The target is a Gfo/Idh/MocA-like oxidoreductase N-terminal domain-containing protein from Salinicola.

Target sequence: MGQPTIPPRGAAVIDFFRPLDALRRLTAGRPMGRRRSPRVVLCGCDARHYGWLRDLSATHEVIAMVTEAPWQHATRVENVRLYYPSEVFSLCRRFEVDYLVYATPAERDAIERAAPAGAVFAAHWCLGIKGLAAR

Its site combines a helix, short strands and exposed loops. The starting design, an 83-residue minibinder, meets it with two helices and an acidic tail.

Starting sequence: QLSFAEQFDLNQKQGKQKYEKFKKRAKQAGPDELDELYREMRRFVKMERKMFKKFLRKIRKEGGGDDDDDDDDDDDDDDFDFQ

Folding the sequences together gives this model.
């Protein structure tokens, strides 16, 4: 859904009663898209994850895909970079990832096992994309 | 002829099988053998990366986006970060 461009709203003084007017003043009157696309890491790199990359592309921002293969590491699939499981926790913090999408328990296990001891992922783990594509 | 999904998954499987064999050999190798094994593994990985990049270019063409302009690629790849 389009973010509004900022046409010069001659009504910049409108609407003292809008709940977000204080926030609008703080952001210089240009509303950043009210809903940034949710950010996703695809926890594998096979045909299924590639299909998900395409299915999500219009509604989500896919930050990364995951591979254990050195020949795939640091390459890009549809402009999405491939990372090792050991890099995922740091990525999730740095890019404020919302969802970690996996196809098998092994994919999740590899990421959790490689994370620092005591790490807690703020992102939500999702098995597949079924409910996610609606968000 | 294999479907796209089958080609993608087969490419992954073949590379992974060979890489797992290198890892098993590394567990059994002594220190002197590790150096030679590491060099052999780097050559293998370099070749696999070239094949993967060629496969990805093929995907872009079939996906309807025409981005053949990066035929060169790249960079160097002798410096792989192994996991």
């Amino acid at each position: 859904m389009g973010q509004p461009t900022i046409p010069p709203r001659g009504a910049a003084v409108i609407d003292f009663f809008r709940p977000l007017d204080a926030l609008r003043r703080l952001t210089a009157g240009r509303p950043m898209g009210r809903r940034r696309s949710p950010r996703v890491v695809l926890c594998g790199c096979d045909a299924r994850h590639y299909g998900w990359l395409r299915d999500l592309s219009a509604t989500h921002e896919v930050i990364a895909m995951v591979t254990e293969a050195p020949w795939q590491h640091a390459t890009r699939v549809e402009n999405v970079r491939l990372y090792y499981p050991s890099e995922v926790f740091s990525l999730c913090r740095r890019f404020e990832v919302d969802y970690l999408v996996y196809a098998t328990p092994a994919e999740r296990d590899a990421i959790e096992r490689a994370a620092p001891a005591g790490a807690v992922f703020a992102a939500h783990w999702c098995l597949g994309i079924k409910g996610l594509a609606a968000r | 002829q294999l479907s796209f999904a089958e080609q993608f998954d087969l490419n992954q499987k073949q590379g992974k099988q060979k890489y797992e064999k290198f890892k098993k050999r590394a567990k059994q190798a002594g220190p002197d053998e590790l150096d030679e094994l590491y060099r052999e593994m780097r050559r293998f990985v370099k070749m696999e990366r070239k094949m993967f990049k060629k496969f990805l270019r093929k995907i872009r063409k079939e996906g309807g986006g025409d981005d053949d302009d990066d035929d060169d690629d790249d960079d160097d790849d002798d410096d792989f970060d192994f996991q």

Binder helix 1 runs from target Tyr50 to the loop bearing Pro70 and Trp71. Helix 2 also presses against that loop, while the tail reaches target Tyr84 and Ser86. All structures here are computed, and every binding effect is a prediction drawn from them. Each round mutates the incumbent, the best binder so far.

Round 1. Is F82M a predicted gain, loss or neutral change for binding?

Result: A loss. The binder's tail residue Phe82 rests on target Pro70, whereas methionine finds no steady contact. A flat ring probably suits the proline better than a flexible chain.

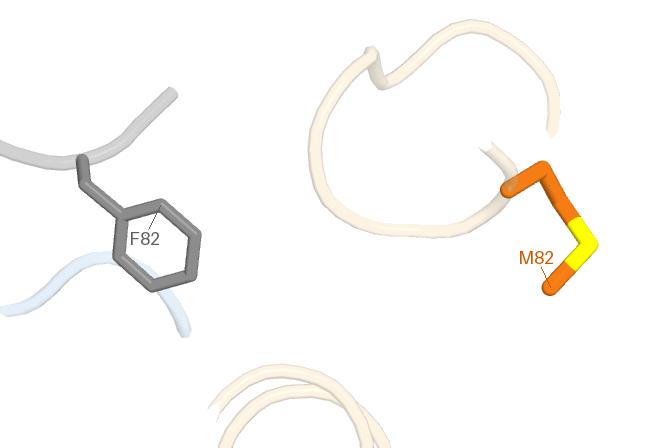
F82M, with no target residue near enough to draw; close-ups show old side chains gray, new ones orange and target residues blue. Here and below, any dashes link polar atoms that lie close in one sampled model; a bond that most other predictions lack is treated as absent in the text.

Round 2. The budget covers only variants predicted to improve binding. Does Q83H qualify?

Result: It doesn't; predicted binding falls. The binder's terminal Gln83 lies against target Tyr84 and hydrogen-bonds to Ser86. Histidine keeps neither contact, perhaps lacking glutamine's flexible reach.

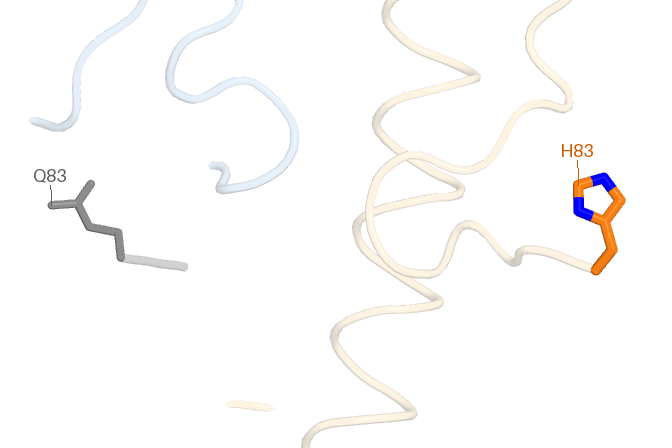
Q83H, with no target residue close enough to show.

Round 3. True or false: Q12N with Y19W is predicted to favor binding.

Result: False; it is strongly disfavored. In helix 1, Gln12 hydrogen-bonds to target Gln72 and the Cys45 backbone, while Tyr19 covers Pro70 and Trp71. The variant has no reliable modeled placement, and the shorter amide and larger ring cannot be judged separately.

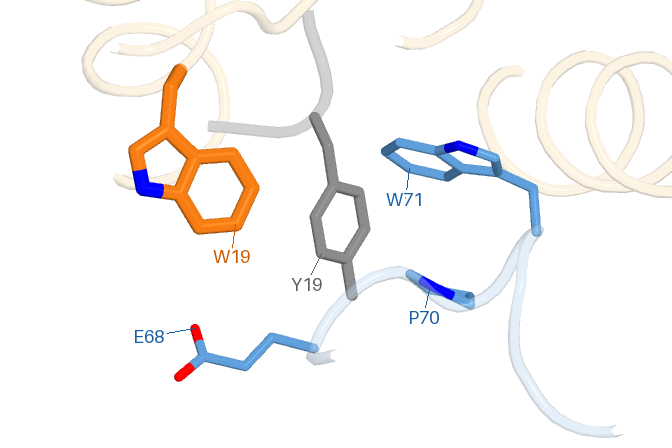
Y19W overlaid on the earlier pose, beside target Glu68, Pro70 and Trp71.

Round 4. Is weaker binding predicted for F8W with Y19S?

Result: Yes, weaker binding is predicted. In helix 1, Trp8 keeps phenylalanine's contacts with target Cys45, Asp46, Ala47 and Tyr50, adding Val77 and a hydrogen bond to the Cys45 backbone. A like-charge approach between binder Asp9 and target Asp46 also disappears. Ser19, however, touches Trp71 without reaching Pro70, which may outweigh those additions.

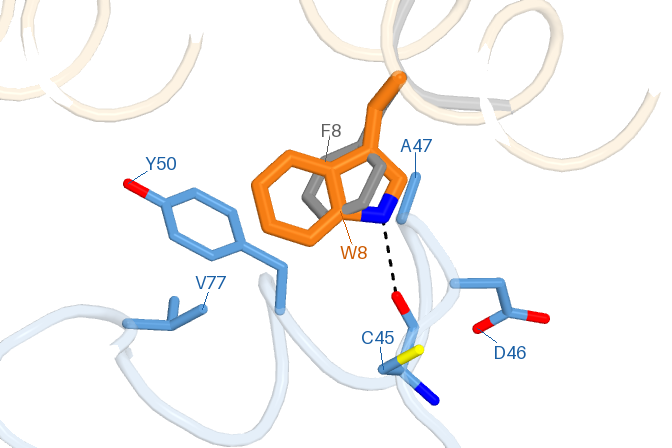
F8W among target Cys45, Asp46, Ala47, Tyr50 and Val77.

Round 5. Label E48V with D81W as a predicted gain, loss or neutral change.

Result: A large loss. Glu48 in helix 2 leans on target Trp71, and the tail's Asp81 contacts Tyr84, including through a backbone hydrogen bond. With both acids made hydrophobic, the pose becomes uncertain; either mutation could be responsible.

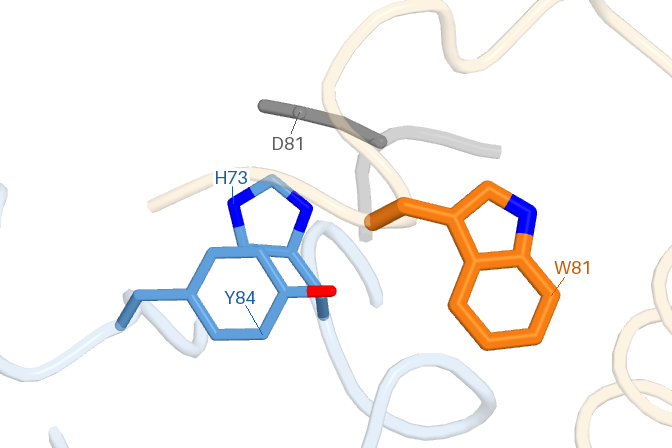
D81W overlaid on the earlier pose, near target His73 and Tyr84.

Round 6. Does Q12N with F82L earn a place in the budget?

Result: It doesn't; predicted binding drops sharply. The pair shortens the binder amide that reaches target Cys45 and Gln72 and removes the ring on Pro70. No dependable pose emerges. Q12N has now appeared in two large losses, though never alone.

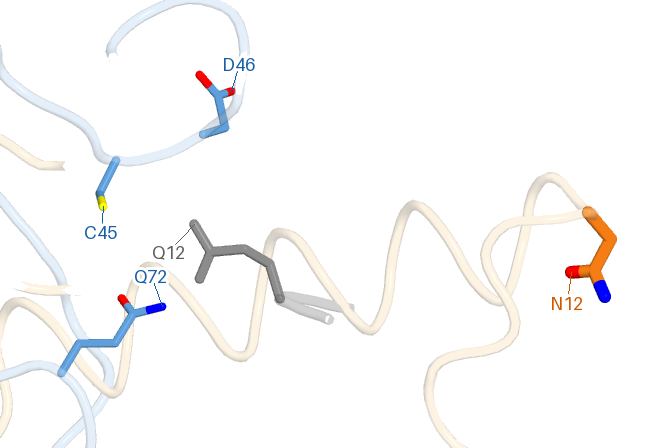
Q12N overlaid on the earlier pose, with target Cys45, Asp46 and Gln72.

Round 7. True or false: F44D should favor binding in the model.

Result: False; it is predicted to disfavor binding. Phe44 in helix 2 packs against target Trp71, and aspartate loses that contact. A short, charged side chain is presumably a poor partner for the broad indole ring.

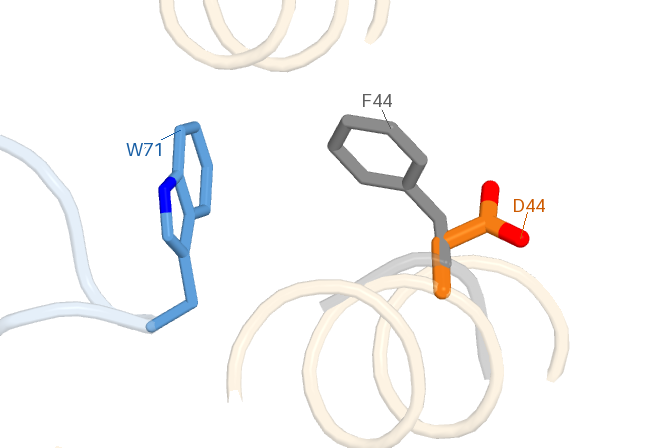
F44D beside target Trp71.

Round 8. Is Y19R expected to bind less well than the incumbent?

Result: Yes, much weaker binding is expected. Replacing the binder ring that covers target Pro70 and Trp71 is enough to leave the pose in doubt. Arginine has length, but apparently cannot reproduce tyrosine's fit.

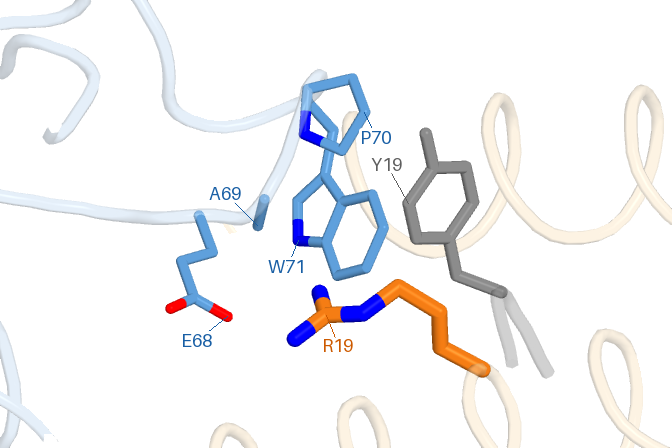
Y19R near target Glu68, Ala69, Pro70 and Trp71.

Round 9. Gain, loss or neutral: what is predicted for G15A with F52N?

Result: Neutral, so the incumbent stays. In helix 1, Ala15 packs on target Trp71, which glycine only grazes. In helix 2, Asn52 trades phenylalanine's packing on target Gln72 and Leu82 for a hydrogen bond to Gln72. Binder Gln12 gains a hydrogen bond to Trp71 but loses the Cys45 backbone, and binder Arg49 releases the His73 backbone. These effects may cancel.

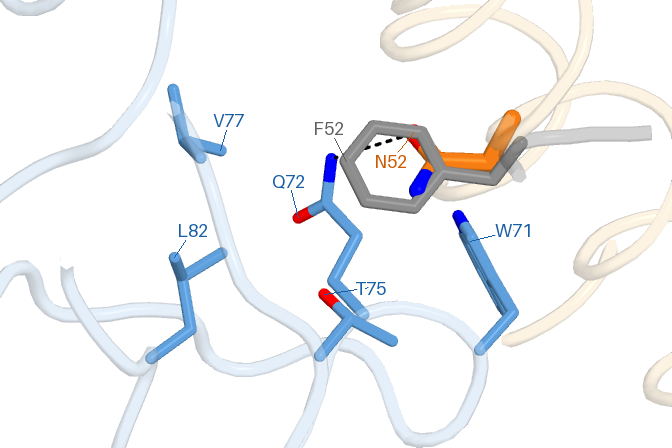
F52N among target Trp71, Gln72, Thr75, Val77 and Leu82.

Round 10. With funds only for predicted improvements, is Q83I worth making?

Result: No; predicted binding goes down. Isoleucine at the binder's tip merely brushes target Tyr84 and cannot hydrogen-bond to Ser86. As with histidine, glutamine's combination of reach and polarity seems to be missed.

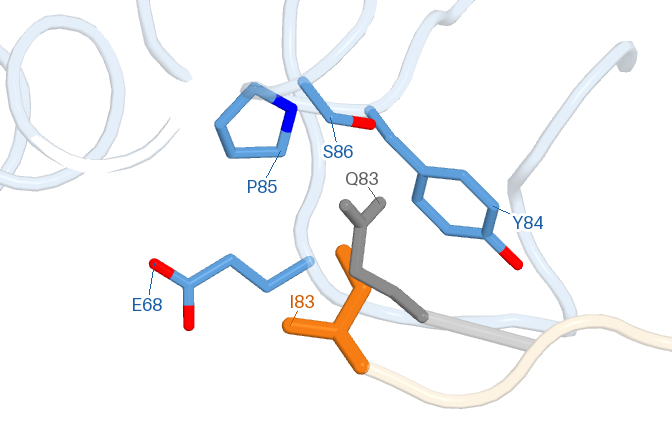
Q83I near target Glu68, Tyr84, Pro85 and Ser86.

Round 11. True or false: V45T would favor predicted binding.

Result: False; it strongly disfavors it. Val45 in helix 2 sits against target Pro70 and Trp71, and with threonine the model cannot place the binder reliably. The shapes are similar, so the likely cost is a hydroxyl in a nonpolar contact.

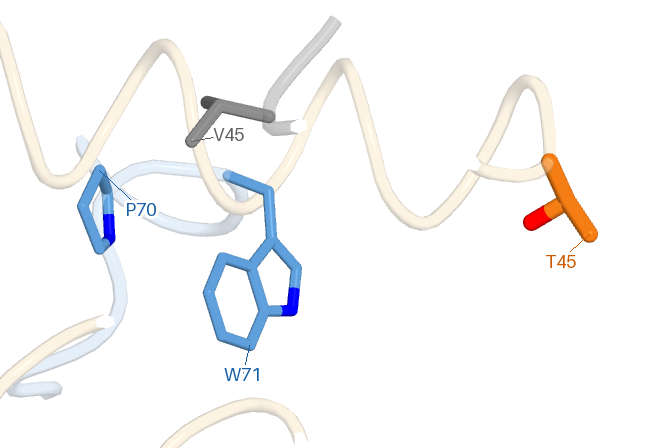
V45T overlaid on the earlier pose, against target Pro70 and Trp71.

Round 12. Is weaker binding expected from Y19H with E48D?

Result: Yes, far weaker binding is expected. Both original binder residues touch target Trp71, and both replacements are smaller. They may leave the indole poorly covered, but the uncertain pose cannot confirm this or divide the blame.

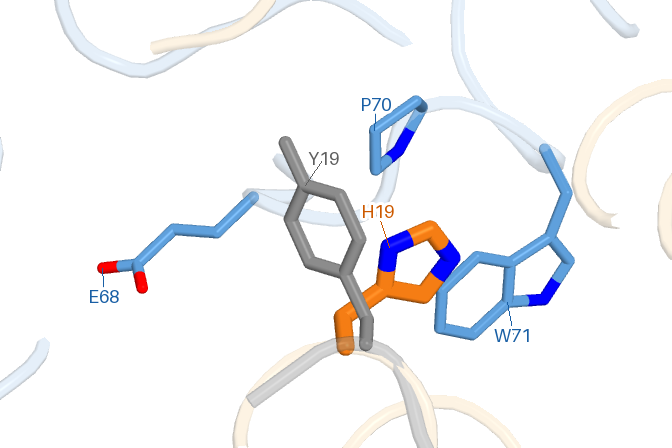
Y19H beside target Glu68, Pro70 and Trp71.

Round 13. Classify Y19Q with Q83M as a predicted gain, loss or neutral change.

Result: A large loss. Binder Gln19 keeps target Trp71 but gives up Pro70, as does the unchanged binder Phe82. Met83 holds neither Tyr84 nor Ser86 on the target. Loosening helix and tail together plausibly explains the drop.

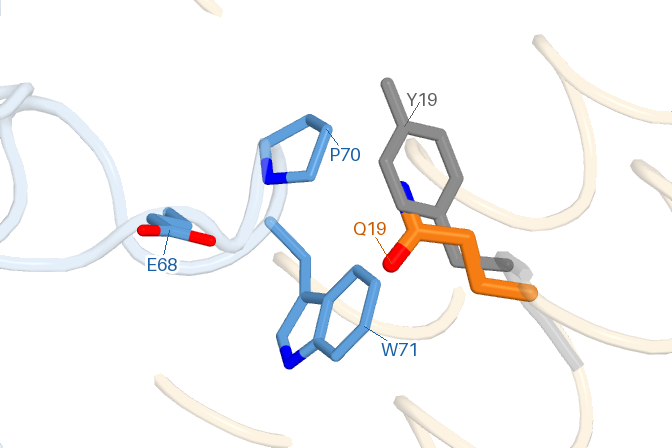
Y19Q beside target Glu68, Pro70 and Trp71.

Round 14. Does R49W with G63R qualify as a predicted improvement?

Result: It doesn't; predicted binding falls steeply, with no trustworthy pose. In helix 2, Arg49 packs on target Trp71 and hydrogen-bonds to the backbone of Pro70, Trp71 and His73, while Gly63 has no steady contact. Tryptophan cannot rebuild that network, making it the likelier culprit, though neither mutation is isolated.

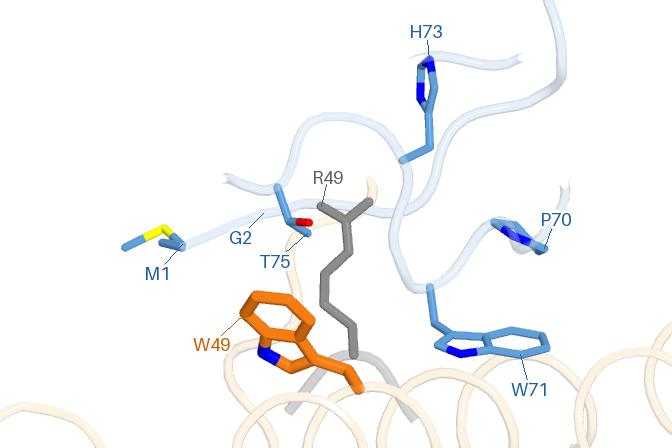
R49W among target Met1, Gly2, Pro70, Trp71, His73 and Thr75.

Round 15. True or false: D81P with F82Y is expected to favor binding.

Result: False; it is expected to disfavor binding. Binder Pro81 loses aspartate's packing and backbone hydrogen bond with target Tyr84 and only skims Pro70. Tyr82 loses phenylalanine's hold on Pro70. Proline's rigidity and missing backbone NH may displace the tail, or the added hydroxyl may interfere.

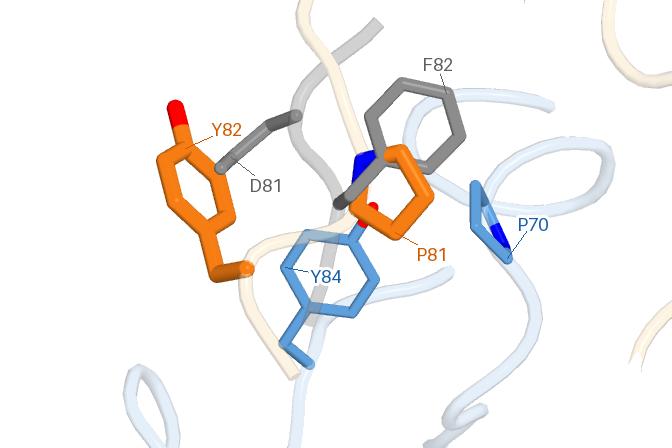
D81P and F82Y with target Pro70 and Tyr84.

Round 16. Is I59L with G63F predicted to bind less well than the incumbent?

Result: No; better binding is predicted, and both mutations enter the incumbent. Late in helix 2, Leu59 keeps isoleucine's contact with target Tyr50 and adds Ala47. Phe63, where glycine had no steady partner, lies across target Tyr50, Gly51 and Arg54, with a backbone hydrogen bond to Arg54. Binder Arg60 also meets target Glu78. Broader coverage of the target helix probably explains the gain, which belongs to the pair.

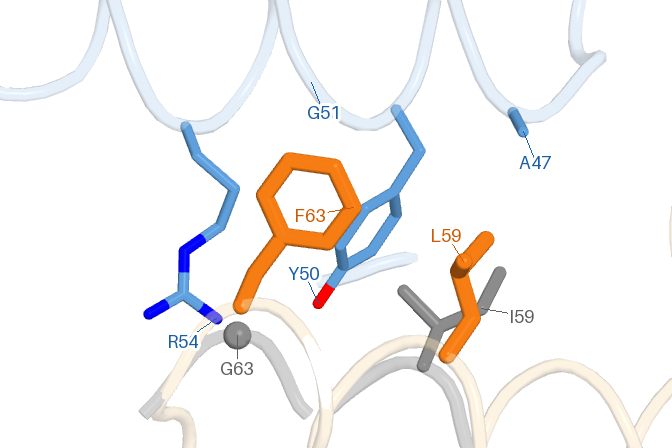
I59L and G63F against target Ala47, Tyr50, Gly51 and Arg54.

Round 17. Is Q12N alone a predicted gain, loss or neutral change?

Result: A large loss. The incumbent's Gln12 hydrogen-bonds to target Gln72, and removing one methylene leaves no convincing pose. Asparagine probably falls short, which could also account for rounds 3 and 6.

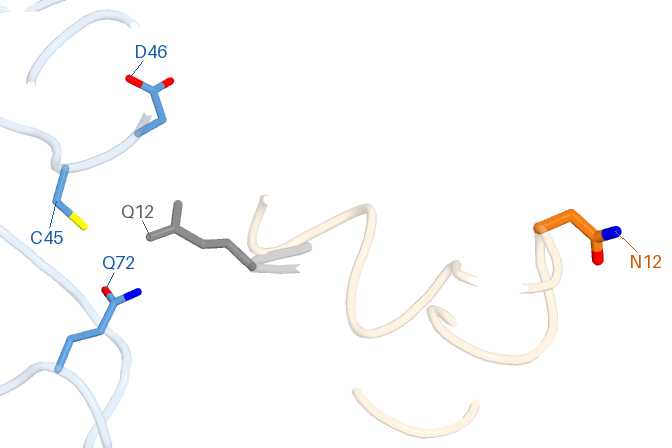
Q12N overlaid on the earlier pose, near target Cys45, Asp46 and Gln72.

Round 18. Does G15A alone merit the budget?

Result: It does; predicted binding goes up, and the mutation is kept. Alanine's methyl packs against target Trp71, which glycine hardly reaches, and may also steady helix 1. Binder Gln12 gains a hydrogen bond to Trp71, and binder Asp9 settles against target Ala47. F52N may have masked this benefit in round 9, although the incumbent has since changed.

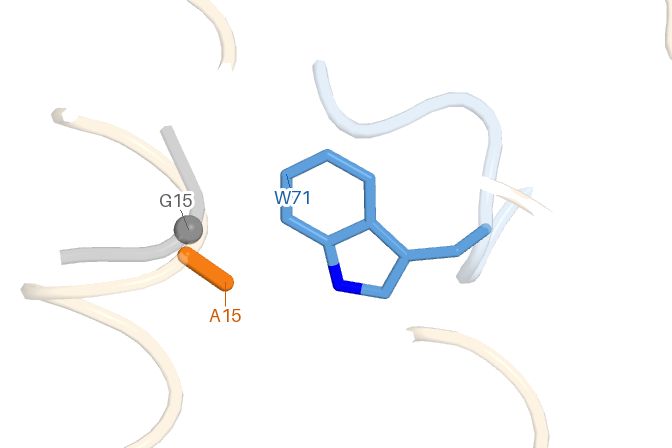
G15A beside target Trp71.

The best design carries G15A, I59L and G63F, with a confidently modeled interface and better predicted binding than the start.

Final sequence: QLSFAEQFDLNQKQAKQKYEKFKKRAKQAGPDELDELYREMRRFVKMERKMFKKFLRKLRKEFGGDDDDDDDDDDDDDDFDFQ

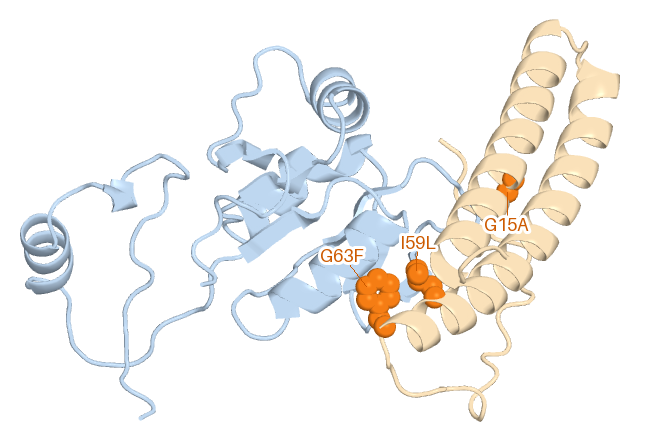
The final complex, target pale blue and binder pale orange, with side chains that differ from the start as orange spheres.

The predictions favor a binder that closely surrounds target Pro70 and Trp71, using a small methyl at binder position 15, tyrosine at 19, an aromatic ring at 44 and nonpolar valine at 45. Binder Gln12 supplies a long amide for target Trp71 and Gln72, and Arg49 grips the loop's backbone. Glu48 and Phe52 flank this patch, though neither is tested alone.

Over the target helix around Tyr50, the predictions favor binder Leu59 and Phe63 together, with Arg60 forming a salt bridge to target Glu78 nearby. In the tail, they favor keeping Asp81 by target Tyr84, Phe82 on Pro70 and Gln83 within reach of Ser86. They disfavor shortening binder Gln12, replacing Tyr19, putting polar groups at 44 or 45, and tail substitutions that surrender these contacts.